A minibinder against 5'-methylthioadenosine/S-adenosylhomocysteine nucleosidase

The surface covered by the binder was a largely hydrophobic patch of strands, flanked by a helix and fringed with polar loops. It belonged to the 5'-methylthioadenosine/S-adenosylhomocysteine nucleosidase of an unclassified Moorena, and the sequence used may be just one domain of that enzyme. All structures and binding outcomes here were predicted by computer, and none came from an experiment.

Target sequence: MNRAVILTAIPVEYIAVKAHLSNIQEEEHEQGTVYELGQFSDNGKSWEVGIVEIGPGNTRAAMETERAIAYFDPDVVLCF

Starting binder, 67 residues: MVVLRRGDTVLVAAKTKDGEFLALRFRAEDGGVAADVEMYILDADDDEDDEEEIEELMESLGYVYVR

A model of the two together, with the target as the first chain:
Amino acid sequence: MNRAVILTAIPVEYIAVKAHLSNIQEEEHEQGTVYELGQFSDNGKSWEVGIVEIGPGNTRAAMETERAIAYFDPDVVLCF
Amino acid sequence: MVVLRRGDTVLVAAKTKDGEFLALRFRAEDGGVAADVEMYILDADDDEDDEEEIEELMESLGYVYVR
Repeated sequence: MNRAVILTAIPVEYIAVKAHLSNIQEEEHEQGTVYELGQFSDNGKSWEVGIVEIGPGNTRAAMETERAIAYFDPDVVLCF
Repeated sequence: MVVLRRGDTVLVAAKTKDGEFLALRFRAEDGGVAADVEMYILDADDDEDDEEEIEELMESLGYVYVR
């Protein structure tokens, strides 16, 4: 199953992506970060999708992105 | 990752090595807010690949590349 991490900048975008996922679960990384993970099905295929809201600040955003990638080991990363 | 635009509508897609694309389509509002977010899984196993295939299809539908 392919895995994606979607990084969002604001809560409205986060909520919009989350609305497309099913079976959403929270996962806590050992550093205390909480990630939401769900499944998205389309075209007879399913992906596992993690959503992360990236806060303001370029340095924090880069750190949070790297941490999410290391945690999920995704096939794809999308940002908007 | 490819980014395409048609009017206010933006499509962002990325391909796995399995030949599948995850795509987000949204309408860009004033202030940089993405509205009406839709998600798709696209399949490129009909052809070799990749971002170029999506470009050609979307251009036939009137989308243009965003650089």

At the start, the binder laid its strands across the patch, with Leu22, Leu24, Phe26, Met39 and Ile41 against a floor formed by the target's Ile6, Phe40, Trp47, Leu78 and Phe80. Each step made one or two swaps in the incumbent, the best binder up to that point, and was compared with it.

1. A34P was expected to leave binding about the same, and was not kept. Ala34, on the binder's fourth strand, had rested against target Glu13 and Phe80, whereas proline only grazed target Val12. Those alanine contacts apparently contributed little.

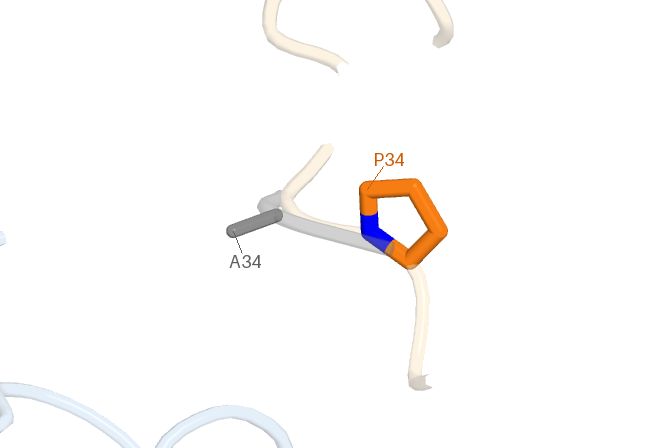
A34P, with the old binder laid onto the new pose, the old side chain gray and the new one orange; target residues, blue in these close-ups, are too distant to be drawn here. Throughout, dashed lines are the polar contacts of just the one model drawn; some don't hold up in repeat predictions, and the text doesn't count them.

2. With M39L, predicted binding was again essentially unchanged, so methionine stayed. On the fifth strand, Met39 had packed against target Val17, His20 and Phe40. Leucine kept His20 and Phe40 and exchanged Val17 for Ile6, while binder Leu24 lost target Leu78. It looked like an even trade between similarly sized hydrophobic residues.

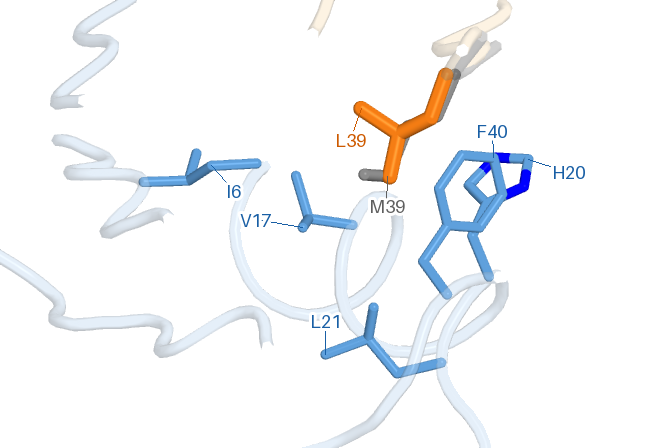
M39L beside target Ile6, Val17, His20, Leu21 and Phe40.

3. A28V made no appreciable difference to expected binding and was set aside. Neither alanine nor valine at this third-strand position made lasting contact with the target, so the extra bulk had nothing there to engage.

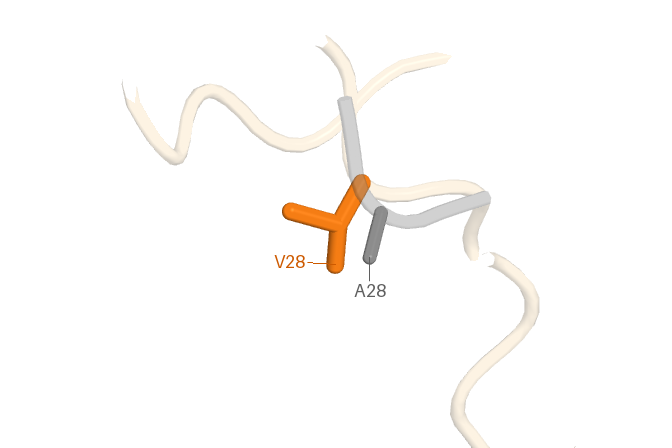
A28V, with no target residue near enough to draw.

4. K15R gave a binder expected to be about as strong as the incumbent, which remained in place. Lysine and arginine alike only brushed target Val76 from the second strand, and the swap preserved the positive charge.

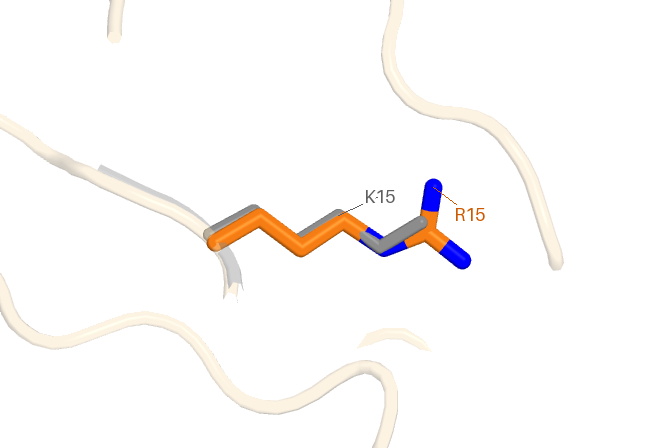
K15R, with no target residue within drawing range.

5. V12K and D43Q together were expected to make a stronger binder, and both were carried forward. Val12, on the second strand, had scarcely reached target Leu78; lysine hydrogen-bonded to the backbone of target Cys79 and Phe80, a job suited to its long reach and terminal amine. On the fifth strand, Gln43 still packed against target Lys45 but gave up the aspartate's salt bridge. Binder Ala14, Asp18 and Ile41 also gained contacts, with target Leu78, Asn2 and Asn43 respectively. The lysine's bonds offered a plausible explanation, though neither swap was tried alone.

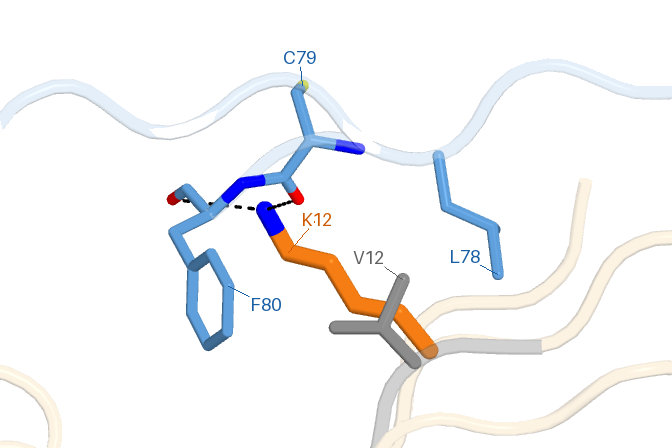
V12K with target Leu78, Cys79 and Phe80.

6. T16G was also expected to be a stronger binder and became the incumbent. Thr16, on the second strand, had packed against target Asn2, Trp47 and Asp75, which glycine hardly touched. Its neighbor in the binder, Lys17, now packed against Asn2 and Asp75 and made a backbone hydrogen bond to Asn2. Removing the side chain may have let this stretch settle closer, outweighing the loss of binder Met1's contact with target Leu78 and binder Asp18's bond to Asn2.

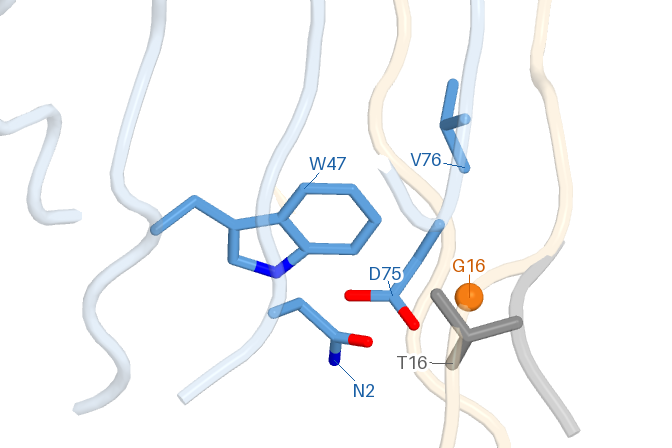
T16G amid target Asn2, Trp47, Asp75 and Val76.

7. G16Q produced what was expected to be a weaker binder, so glycine stayed. Glutamine packed against target Asn2, Trp47 and Asp75 and hydrogen-bonded to Asn2 and Asp75, and the binder's Met1 and Asp18 contacts returned. But binder Lys17 lost what it had just gained. Together with the threonine result, this suggested that a side chain here obstructed a more favorable approach by Lys17, even when it made bonds of its own.

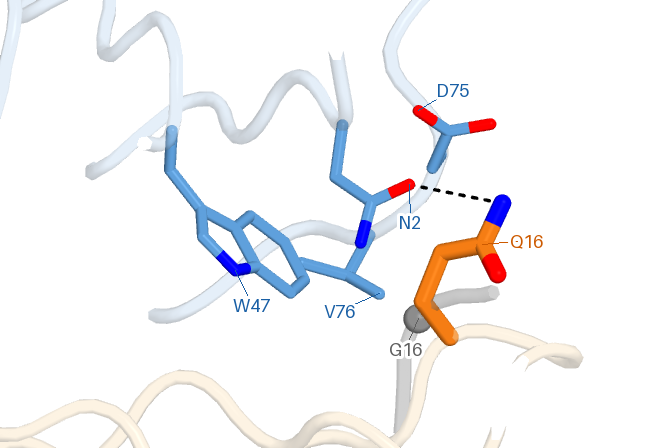
G16Q among target Asn2, Trp47, Asp75 and Val76.

8. The pair E20F and A34E was expected to bind more weakly and was dropped. Glu20, on the third strand, had hydrogen-bonded to target Asn2 and Trp47 and packed against Lys45 and Trp47. Phenylalanine, unable to form such bonds, kept only Lys45. Glu34 left target Phe80 and just skimmed Val12. A new salt bridge from binder Asp18 to target Lys45 came with losses at binder Val33, Glu38 and Gln43. Since proline had shed similar contacts at 34 without penalty, losing Glu20 seemed the likelier cause, but the added charge at 34 could also have hurt.

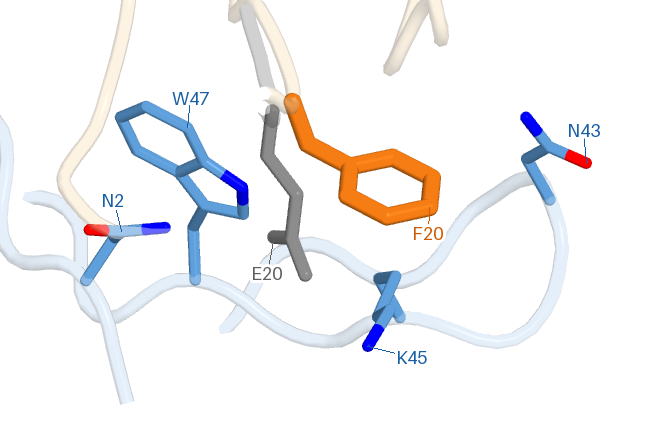
E20F near target Asn2, Asn43, Lys45 and Trp47.

9. A weaker binder was also expected from A14V with I41A, and neither was retained. Val14 met target Val76 and Leu78 just as alanine had. On the fifth strand, Ala41 preserved the backbone hydrogen bonds to target Asp42 and Asn43 but lost isoleucine's packing on Phe40, Lys45, Ser46 and Trp47. Binder Glu20 came away from Trp47 too. The contacts pointed toward lost bulk at 41, although the swaps were not separated.

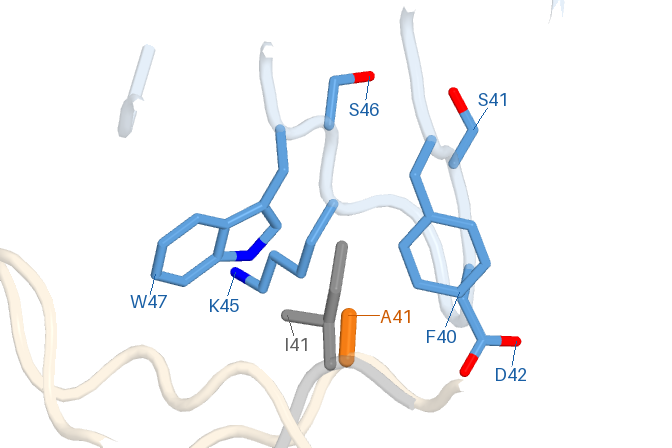
I41A facing target Phe40, Asp42, Lys45, Ser46 and Trp47.

10. Combining V37I with M39L was expected to yield a stronger binder, and this became the incumbent. In the loop before the fifth strand, Ile37 kept valine's contacts with target Ala16 and Phe80 and extended to Glu13 on the helix. Leu39 held target Ile6, His20 and Phe40 but released Val17, and binder Leu24 lost target Ile6 and Leu78. M39L had been neutral in an earlier background, so fuller packing at 37 was a reasonable guess at the cause, though the pair may have worked jointly.

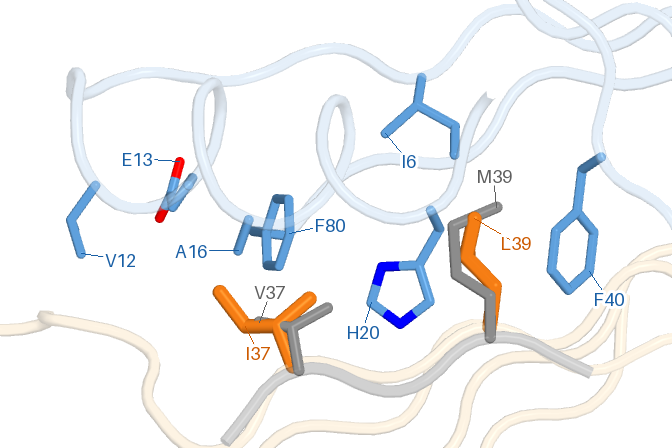
V37I and M39L against target Ile6, Glu13, Ala16, His20, Phe40 and Phe80.

11. For E38D, expected binding held steady, and glutamate was retained. Both acids hydrogen-bonded from the fifth strand to target His20, so the shorter side chain apparently served equally well.

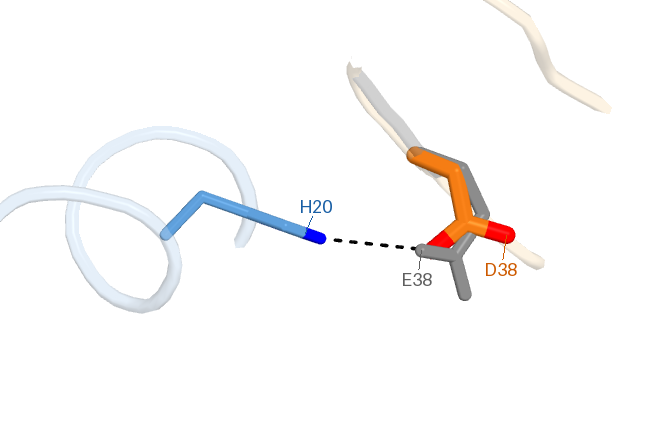
E38D next to target His20.

12. G16I with L39Y was expected to be a far weaker binder and was discarded. Gly16 had lain lightly against the target, and Leu39 had fitted among target Ile6, His20 and Phe40. The variant could not be placed on the target with any confidence, so its contacts were unknown. Crowding at either position was conceivable, since both side chains grew.

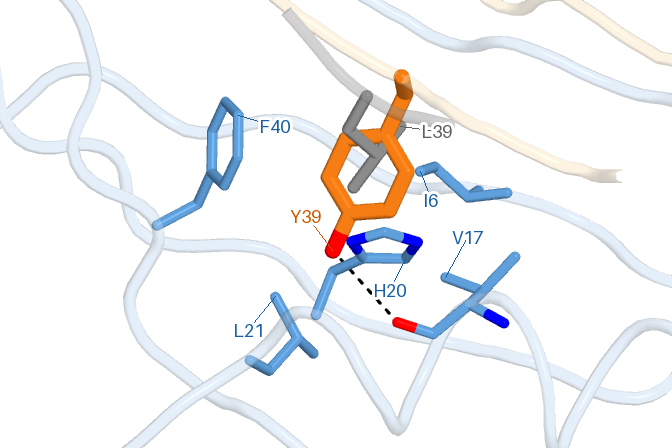
L39Y with target Ile6, Val17, His20, Leu21 and Phe40.

13. F26K and L39V likewise gave a much weaker expected binder, and the incumbent stood. On the third strand, Lys26 still lay against target Phe80 and added a salt bridge to Glu13, but had no aromatic ring to offer. The shorter Val39 kept target His20 and Phe40 without reaching Ile6. Binder Met1 and Leu24 regained packing, while Lys12 and Ala34 lost their contacts with Phe80, and Glu38 its bond to His20. The salt bridge seemingly could not compensate for a poorer hydrophobic fit at one or both sites.

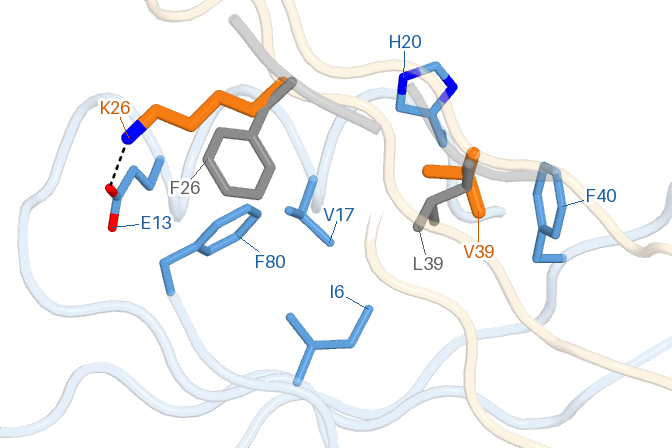
F26K and L39V with target Ile6, Glu13, Val17, His20, Phe40 and Phe80.

14. With L39N and I41V, the design was expected to be a far weaker binder, and both swaps were rejected. The pose shifted. Asn39 left leucine's hydrophobic site to hydrogen-bond with target Asp42, Asn43 and Trp47, roughly where Ile41 had been, and Val41 had no stable contact. Despite some new packing elsewhere, binder Lys12, Ala14 and Glu20 lost contacts with target Phe80, Leu78 and Trp47 respectively. Leu39 and Ile41 together had probably held this strand in register.

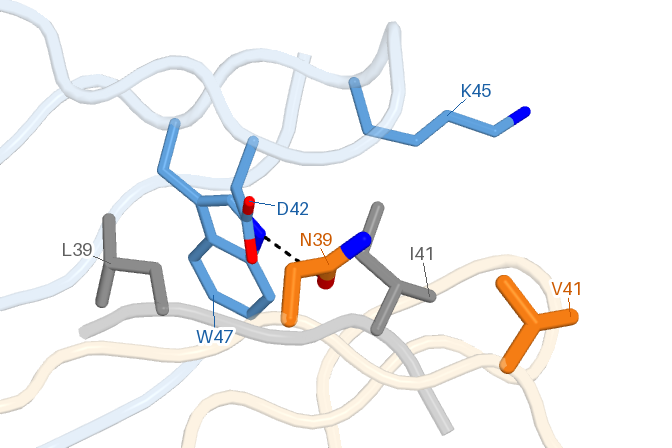
L39N and I41V, with the old binder laid onto the new pose, near target Asp42, Lys45 and Trp47.

15. Expected binding fell sharply with K15N and F26M, which were not kept. Asn15 skimmed target Asp75 and Val76 as lysine had, and Met26 still touched target Phe80. Binder Lys12 lost its bond to the Phe80 backbone and Ala14 lost target Leu78, while Met1 regained Leu78. These modest changes did not fully explain so large a drop. Both variants lacking Phe26 had lost the same Lys12 bond, hinting that the ring supported this corner, but each carried a second swap.

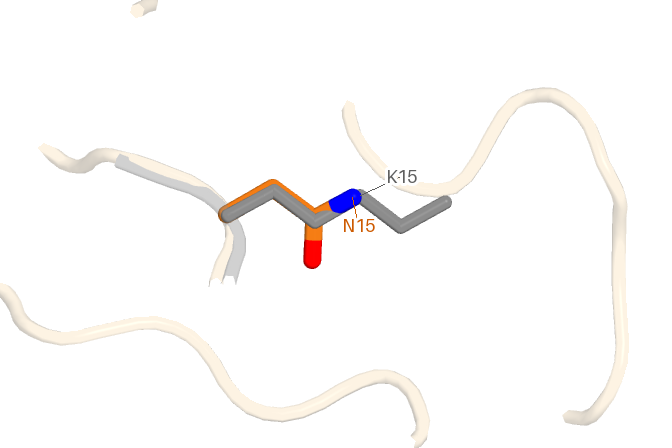
K15N, with no target residue close enough to appear.

16. I41K was expected to be a weaker binder, so isoleucine remained. Lysine still packed against target Phe40, Asp42 and Trp47, kept the backbone bond to Asp42 and added a hydrogen bond to the Lys45 backbone. It lost the Asn43 bond and the packing on Lys45, which binder Glu20 also left. New polar contacts from binder Asp18 and Leu39 did not make up the difference. This aromatic site appeared to prefer a bulky, branched hydrocarbon to a flexible, charged chain.

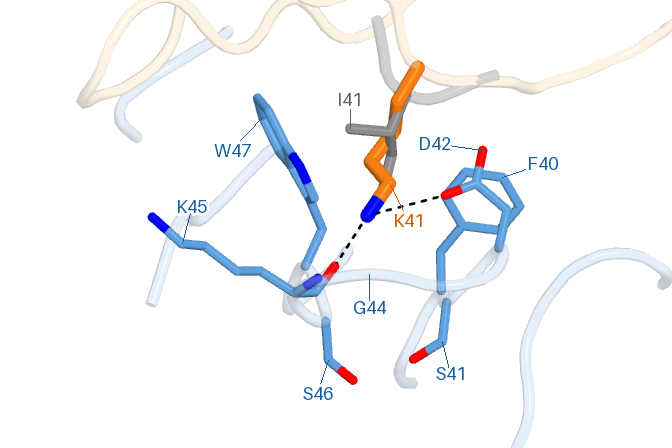
I41K alongside target Phe40, Asp42, Lys45, Ser46 and Trp47.

17. E55I was expected to be a stronger binder and took over as the incumbent. Position 55 lay in the binder's helix, where neither residue made sustained contact with the target. The only gain was binder Met1 returning to target Leu78, which weaker variants had also shown, so the contacts did not explain the result.

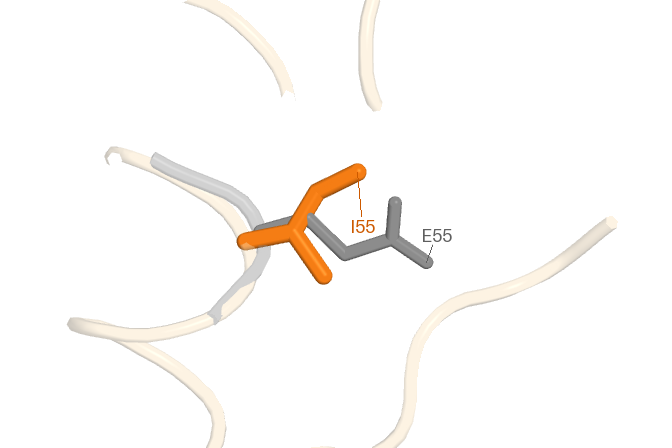
E55I, with no target residue near enough to show.

The best design overall carried V12K, T16G, V37I, M39L, D43Q and E55I. It was expected to be a far stronger binder than the starting design, and its interface was modelled with confidence.

Final binder: MVVLRRGDTVLKAAKGKDGEFLALRFRAEDGGVAADIELYILQADDDEDDEEEIIELMESLGYVYVR

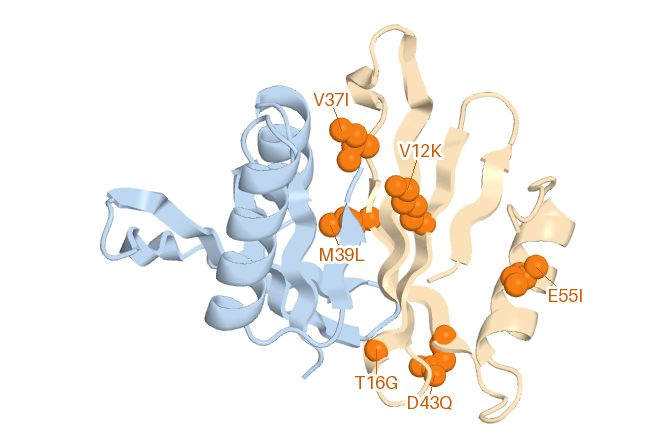
The final complex, with the target pale blue, the binder pale orange and the side chains that differ from the start as orange spheres.

For this target, the predictions favored a close-fitting hydrophobic center. The binder's Ile41 and Leu22 covered target Phe40 and Trp47, leucine or methionine at 39 filled the site by target Ile6, His20 and Phe40, and binder Leu24, Phe26 and Ile37 gathered around target Phe80, with Ile37 also reaching the helix.

At the rim they favored specific polar partners: binder Lys12 for the backbone of target Cys79 and Phe80, Glu20 for target Asn2 and Trp47, and either acid at 38 for target His20. Glycine was preferred at 16, apparently to let binder Lys17 reach target Asn2 and Asp75. Isoleucine was favored at 55, for no reason visible at the interface.

The predictions argued against a side chain at 16 and a charge at 41. Less certainly, because those swaps came in pairs, they disfavored shrinking 41, putting small, polar or aromatic residues at 39, and replacing Glu20 or Phe26. New hydrogen bonds and salt bridges did not improve predicted binding when they came at the expense of the central packing.